# Side-chain preferences of a minibinder against a GntR-type protein

A phenylalanine near the C-terminus of the target, an HTH gntR-type domain-containing protein from *Dethiosulfatarculus sandiegensis*, lay against both the second and third helices of an 80-residue minibinder. All structures and outcomes described here were model-based predictions, and none was tested experimentally.

Target sequence: MKKPSLTERAYEEIKKRIIHFQLKPGTRLKLDELAQALGMSQTPIREALNKLEQEQLVERPAKKGFTVKALTIQEIEDIYDFRIALEVLAAEQAARRITSKDLDKLETIQRRIPQKQAQGEKNEVLRLSQEFHAVIMNASGNQLLAETGQRLLERIWMLQNINLLTSDHLTDAHREHSTIVEALRKRDPEKVSTLMRQHLILAKKFIVARLNNQDDFLSTFIYGSDFGTI

Starting binder sequence: SEEERRRRARELIREILEKMDELARDPGWFDDEESERKFEELMELIAELLKVLGLSPEERRERVEDFRPLLWAFLAVRQR

Here is the predicted structure of the unmutated complex.
Amino acid sequence: MKKPSLTERAYEEIKKRIIHFQLKPGTRLKLDELAQALGMSQTPIREALNKLEQEQLVERPAKKGFTVKALTIQEIEDIYDFRIALEVLAAEQAARRITSKDLDKLETIQRRIPQKQAQGEKNEVLRLSQEFHAVIMNASGNQLLAETGQRLLERIWMLQNINLLTSDHLTDAHREHSTIVEALRKRDPEKVSTLMRQHLILAKKFIVARLNNQDDFLSTFIYGSDFGTI
Amino acid sequence: SEEERRRRARELIREILEKMDELARDPGWFDDEESERKFEELMELIAELLKVLGLSPEERRERVEDFRPLLWAFLAVRQR
């Protein structure tokens, strides 16, 4: 494997810190502080931030320089609508193309998610959930679709943690994923398309409802675990 | 008493929601030290709510740290 350049190292490290909330949405990204933290000059840092801006993980509002992208509700709705268009098409195409190896991978993901959830491994549950969608997009045979969809998933990574706050939502989503795997196993393009559309519409509805209501968001935090046993 | 515990929880919930709304309406809340201090005060109220709800110190610490980035992201979305 080729040794990454300083720019590539800065890009991956800054992106990782954004995704894991070490660099929080809306905050300023100061070149001198990042350069010191990563042990580099400012040039590769600026190049990495320019690339992250092109990928819409970073923005450059007037007078603030680089900041971590903070999505609006409208942008979130737009991302989900685009996800629906891409992933429904991908599911349809994957129903014809998916290999038994890829089906085994999806089934393994479905077995691991409840195991990781029971172990409290939230980051792994999220990673597996996103990998589920990535496997299907890659199985479509459309590389542009898969690359574009992956970038959409990255832009909303921080919001996906909200989905992890409630066990009922996770149980419903996991069940929906299982029905999609079954339809893929049967190579039924229309059923896979319908199930993927329904799944993403529900995911969009859930996240938008949580973002539009403070009481609802706080309630999800309070009741997103076994408070009923207390 | 159980009535006192419920009353304190309701008061904390109201105070938390008021502070969330205050931060969400401040267009620059996440841009400076004052805003970060206000956010940490909000997190302290949330930790107190969990204590009133009976969570152990270890459960509270875990929940607060899990919730911290989500609450920040939530408030950042509402800032536009």

That residue, Phe221, belonged to a hydrophobic target surface with Phe217, Leu218 and Ile222. Each candidate carried changes to the binder and was compared with the parent sequence, the best design at that point.

## 1. Trp72Tyr/Ala76Gly/Val77Ala

In helix 3, Trp72 hydrogen-bonded to the backbone of target Pro25, Ala76 grazed that proline, and Val77 met target Ile73, Ile76 and Leu211. The changes were predicted to weaken binding. No reliable bound structure emerged, although smaller side chains and a helix-destabilizing glycine were plausible causes.

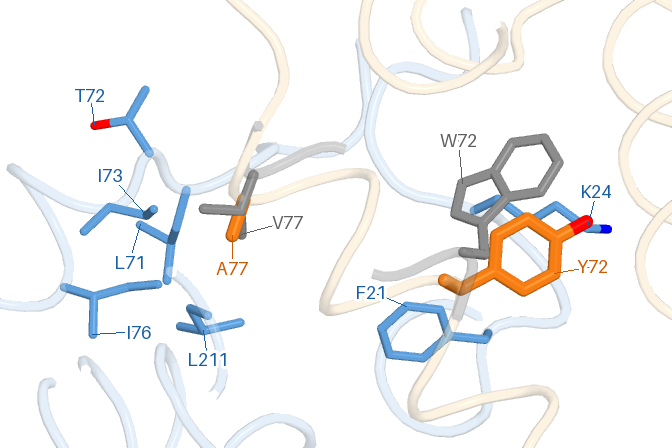
Val77Ala and Trp72Tyr, with old side chains in gray, new ones in orange, and target residues including Lys24, Ile73 and Ile76 in blue. Only one of the repeated predictions is pictured each time, with dashes for its possible hydrogen bonds; the text follows the consensus of the predictions, so the two can differ.

## 2. Met20Val/Leu71Ile

Met20 in helix 1 touched target Gln214, while Leu71 in helix 3 skimmed target Phe217. With these changes, predicted affinity fell. Val20 added target Leu218 and Ile71 reached target Phe221, but binder Leu50 and Arg63 left that ring. The β-branched side chains may have shifted the helices.

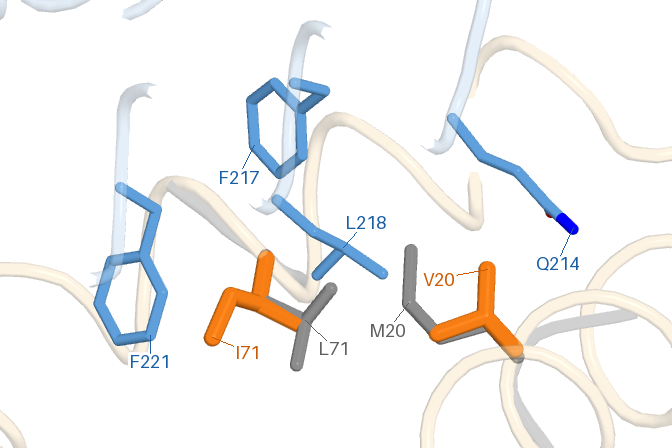
Met20Val and Leu71Ile beside target Gln214, Phe217, Leu218 and Phe221.

## 3. Asp21Gln/Phe30Arg/Phe74Tyr

Asp21 in helix 1 brushed target Gln214, loop residue Phe30 met target Gly26, and Phe74 in helix 3 lay among target Leu211, Gln214 and Phe217. The computed verdict was reduced binding. These contacts survived, and Tyr74 added a hydrogen bond to the Gln214 backbone. Binder Trp72 lost target Thr27, but the contacts offered no clear explanation.

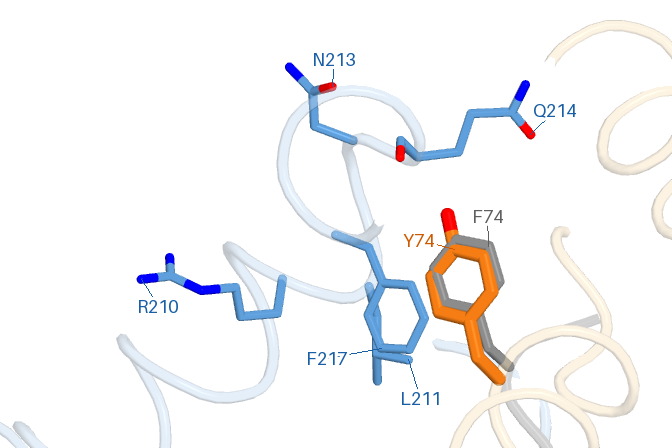
Phe74Tyr among target Leu211, Gln214 and Phe217.

## 4. Phe30Ala/Leu49Arg

Phe30 rested on target Gly26, and Leu49 in helix 2 on target Ile222. Replacing them weakened modelled binding. Ala30 scarcely reached the target. Arg49 hydrogen-bonded to target Tyr223, but binder Ile46, Leu50 and Arg63 all lost target Phe221, which perhaps outweighed the polar gain.

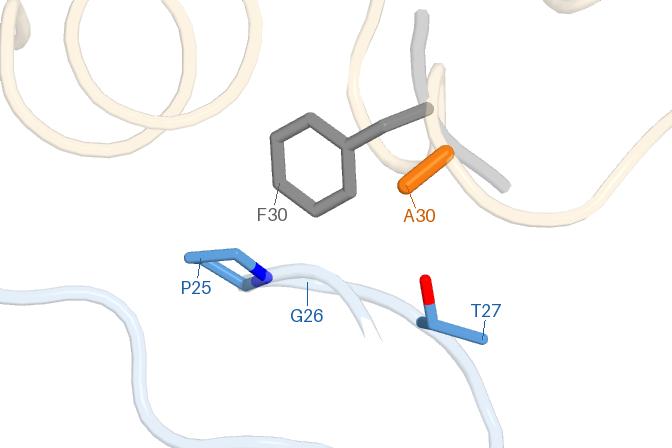
Phe30Ala beside target Pro25, Gly26 and Thr27.

## 5. Trp29Glu/Val77Ala

Loop residue Trp29 had no consistent target partner, whereas Val77 sat against target Ile73, Ile76 and Leu211. In a binder carrying both changes, affinity was expected to fall. Glu29 also lacked a partner, and Ala77 made only glancing contacts. Lost hydrophobic packing would fit candidate 1 too, although Val77Ala was never tried alone.

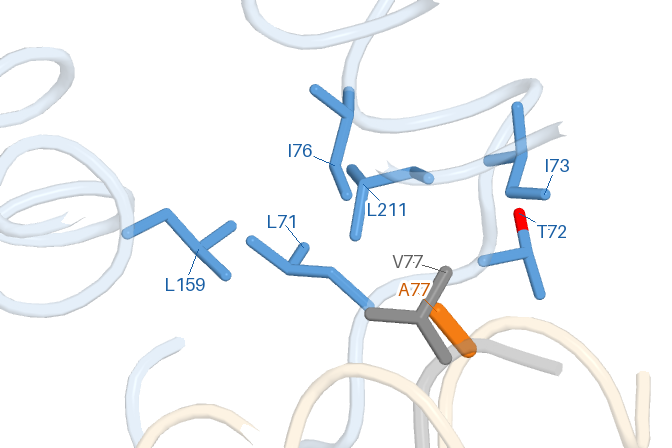
Val77Ala facing target Ile73, Ile76 and Leu211.

## 6. Ile46Tyr/Asp66Ile/Leu71Glu

Ile46 in helix 2 contacted target Phe221; in helix 3, Asp66 formed a salt bridge with target Lys122 and Leu71 grazed target Phe217. The prediction was greatly reduced binding. The binder could not be placed reliably. Crowding by tyrosine, removal of the salt bridge and a charge near hydrophobic surface could each have contributed.

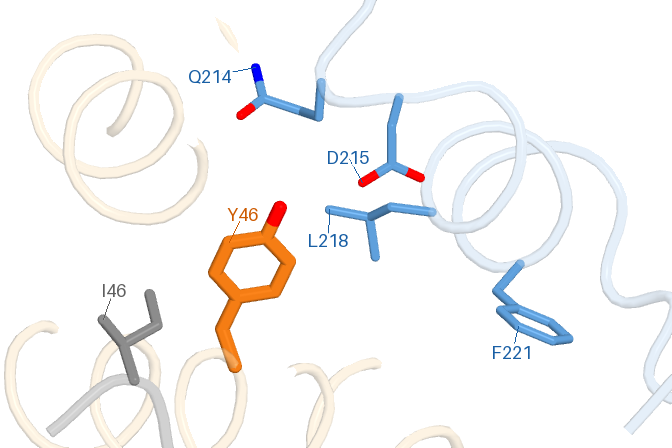
Ile46Tyr near target Leu218 and Phe221.

## 7. Leu71Met/Trp72Tyr/Phe74Tyr

Leu71 lightly touched target Phe217, Trp72 engaged target Lys24, Pro25 and Thr27, and Phe74 met target Leu211, Gln214 and Phe217. The changes had essentially no effect on predicted binding, and the parent sequence was retained. Met71 settled against Phe217, Tyr72 kept only Lys24, and Tyr74 preserved the old packing. Gains and losses may have cancelled.

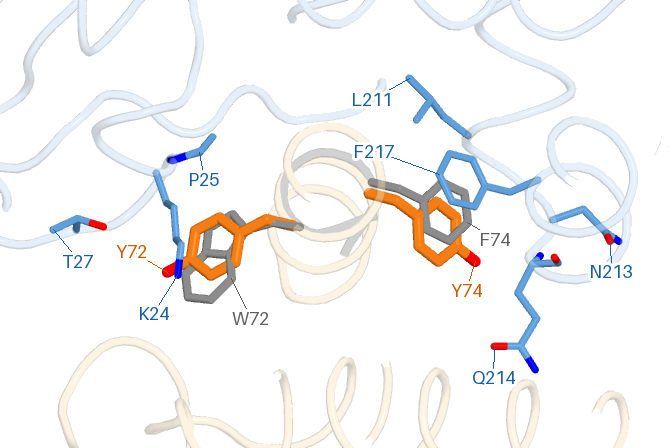
Phe74Tyr and Trp72Tyr with target Lys24, Pro25, Leu211 and Phe217.

## 8. Phe67Tyr/Phe74Leu

Phe67 in helix 3 lay against target Phe217 and Phe221, sharing the former with binder Phe74. When both were replaced, computed affinity dropped. The bound arrangement was uncertain, but an added hydroxyl at 67 or the missing ring at 74 may have suited this aromatic surface poorly.

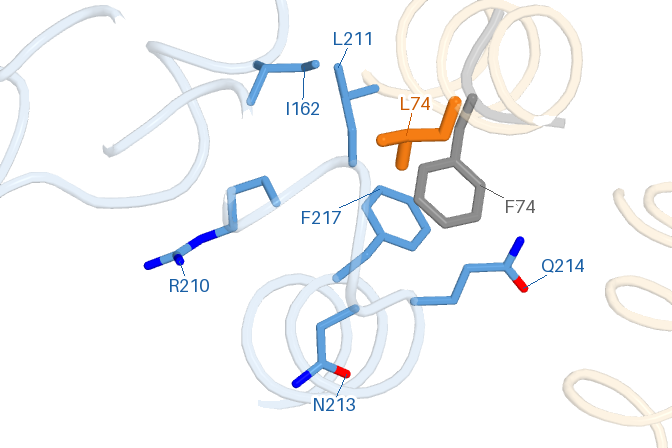
Phe74Leu near target Ile162, Leu211 and Phe217.

## 9. Met20Ile/Arg63Glu/Phe67Gln

Met20 contacted target Gln214, while Arg63 and Phe67 in helix 3 both leaned on target Phe221. The modelled verdict was much poorer binding. No dependable complex was obtained. As in candidate 8, polarity at 67 was a possible cause, but the charge reversal and Met20Ile could not be excluded.

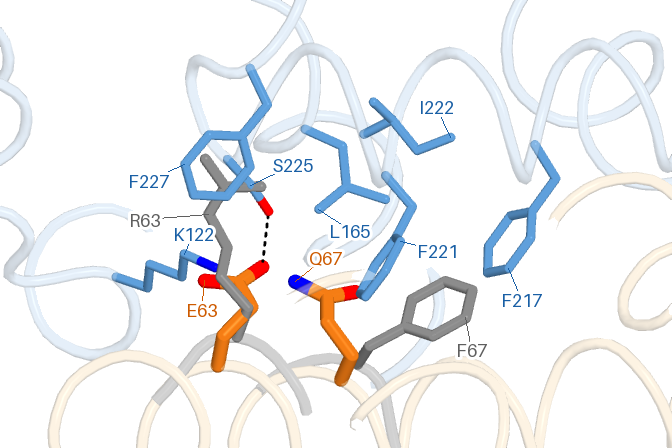
Arg63Glu and Phe67Gln with target Lys122, Phe217 and Phe221.

## 10. Leu70Ala/Ala73Asn/Phe74Trp

Along helix 3, Leu70 met target Asn161, Ile162 and Leu165, Ala73 just reached target Met158, and Phe74 met target Leu211, Gln214 and Phe217. The changes improved predicted binding, and this candidate became the parent sequence.

Ala70 kept leucine's partners and added Phe217, while Asn73 and Trp74 hydrogen-bonded to the backbones of target Met158 and Arg210, respectively. The smaller residue at 70 may have let the helix sit closer, though no change was isolated.

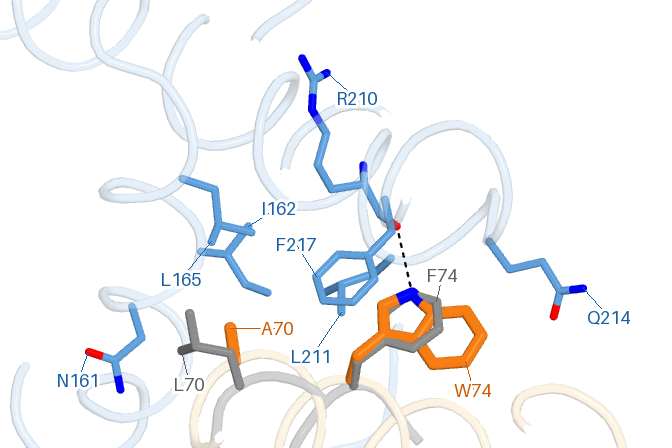
Phe74Trp and Leu70Ala among target Ile162, Leu165, Arg210 and Phe217.

## 11. Leu17Phe/Ala70Arg

Leu17 in helix 1 touched target Gln214, Asp215 and Leu218, and Ala70 faced target Asn161, Ile162, Leu165 and Phe217. With both enlarged, affinity was predicted to fall sharply. No trustworthy arrangement resulted. A long, charged arginine probably fitted this largely hydrophobic patch badly, although Phe17 might also have clashed.

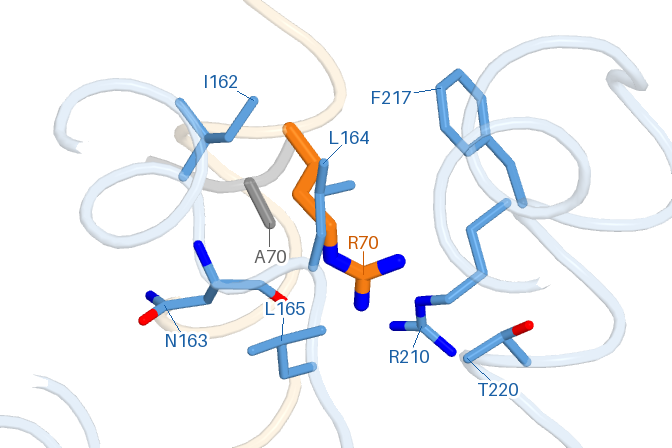
Ala70Arg near target Ile162, Leu165 and Phe217.

## 12. Asp21Asn/Trp74Phe

Asp21 brushed target Gln214, and Trp74 hydrogen-bonded to the backbone of target Arg210. The computed verdict was roughly unchanged binding, so the parent sequence stood. Phe74 lost that bond but kept the packing, while Asn21 replaced binder Leu17 in making a backbone hydrogen bond to Gln214. The ring at 74 therefore seemed more important than its hydrogen bond.

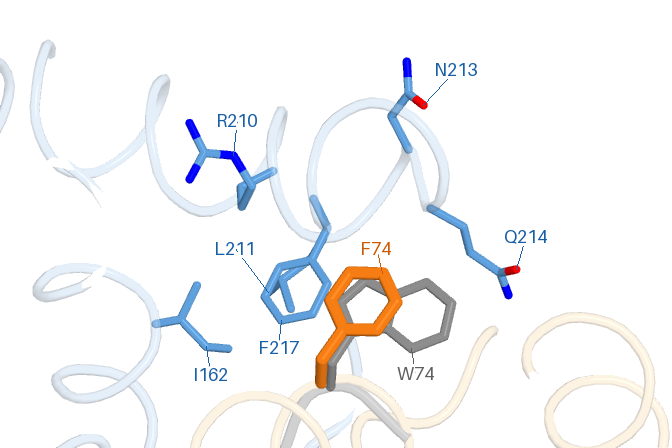
Trp74Phe beside target Arg210, Leu211, Gln214 and Phe217.

## 13. Asn73Val/Trp74Phe

Asn73 and Trp74 formed hydrogen bonds with the backbones of target Met158 and Arg210. Replacing them strengthened modelled binding, and both changes were carried forward. The bonds disappeared, but Val73 nestled against target Phe21 and Met158, and Phe74 retained its packing. Since candidate 12 included Trp74Phe without benefit, valine's hydrophobic fit was the likelier cause.

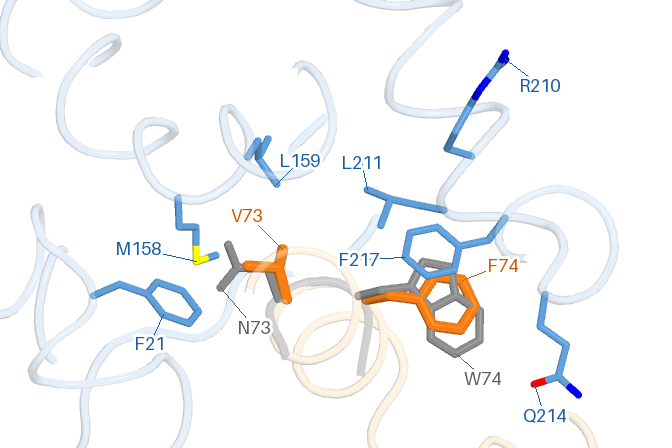
Trp74Phe and Asn73Val with target Phe21, Met158, Leu211 and Phe217.

## 14. Pro69Asn/Trp72Tyr

In helix 3, Pro69 touched target Phe21 and Asn161, while Trp72 spanned target Phe21, Lys24, Pro25 and Thr27. With these changes, predicted affinity rose greatly, giving a new parent sequence.

Asn69 kept only Asn161, and Tyr72 only Phe21 and Lys24, but binder Arg63 and Asp66 gained contacts with target Leu164. Removing proline, which lacks a backbone amide hydrogen, may have regularized the helix. Trp72Tyr had accompanied no gain in candidates 1 and 7, yet its contribution here remained unresolved.

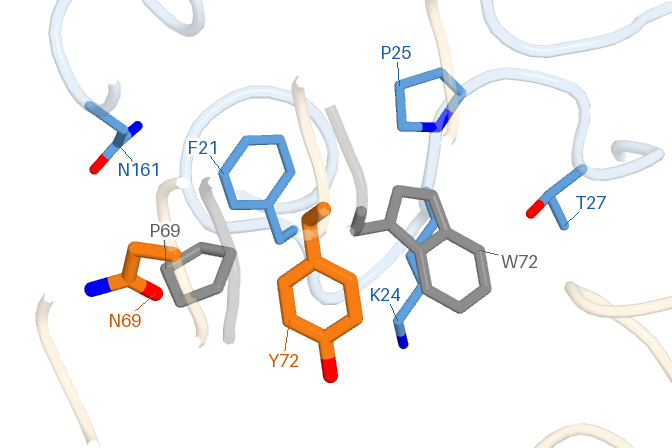
Trp72Tyr and Pro69Asn near target Phe21, Lys24 and Asn161.

## 15. Ile46Leu/Leu55Met/Ala76Gly

Ile46 contacted target Phe221, loop residue Leu55 met target Ser225, and Ala76 rested on target Pro25. The prediction was greatly reduced binding, and the changes were discarded. Leu46 kept Phe221, but Met55 had no stable partner and Gly76 only skimmed the surface. Lost packing and a more flexible helix 3 were plausible reasons.

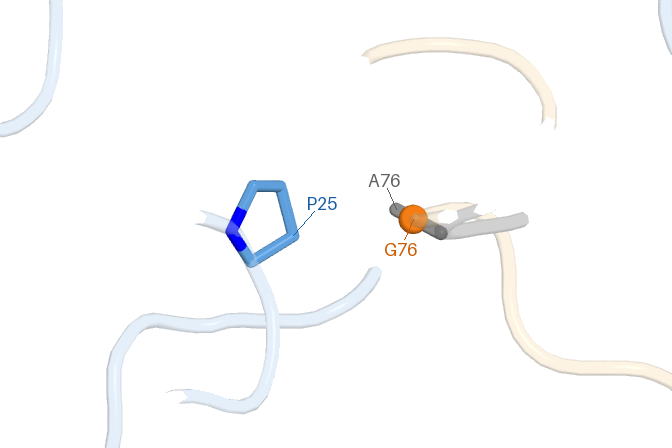
Ala76Gly beside target Pro25.

## The resulting design and the target's preferences

Candidate 14 was the best overall, with far stronger predicted binding than the starting design and a confidently modelled interface. Its net changes were Pro69Asn/Leu70Ala/Trp72Tyr/Ala73Val.

Final binder sequence: SEEERRRRARELIREILEKMDELARDPGWFDDEESERKFEELMELIAELLKVLGLSPEERRERVEDFRNALYVFLAVRQR

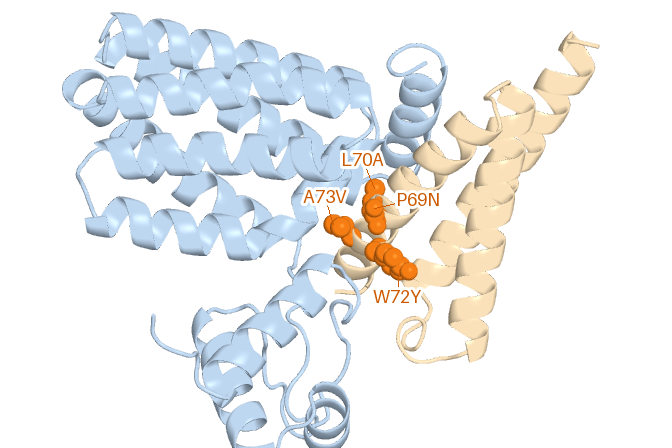
The final complex, with the target pale blue, the binder pale orange and side chains differing from the start as orange spheres.

The predictions favored a largely hydrophobic interface carried by binder helix 3. It placed Phe67 against target Phe217 and Phe221, an aromatic ring at 74 against target Leu211, and valines at 73 and 77 against target Met158 and Ile76, respectively. The preferred combination also had a small alanine at 70, asparagine rather than proline at 69, tyrosine at 72, and Asp66 paired with target Lys122. Binder Leu17, Met20, Ile46, Leu49, Leu50 and Arg63 covered the target from Gln214 to Ile222.

Because changes always came in groups, the warnings were provisional. The predictions disfavored designs with polar groups at binder position 67, charges at 49, 70 or 71, β-branching at 20, glycine at 76 or alanine at 77, and generally favored preserving nonpolar packing over adding hydrogen bonds.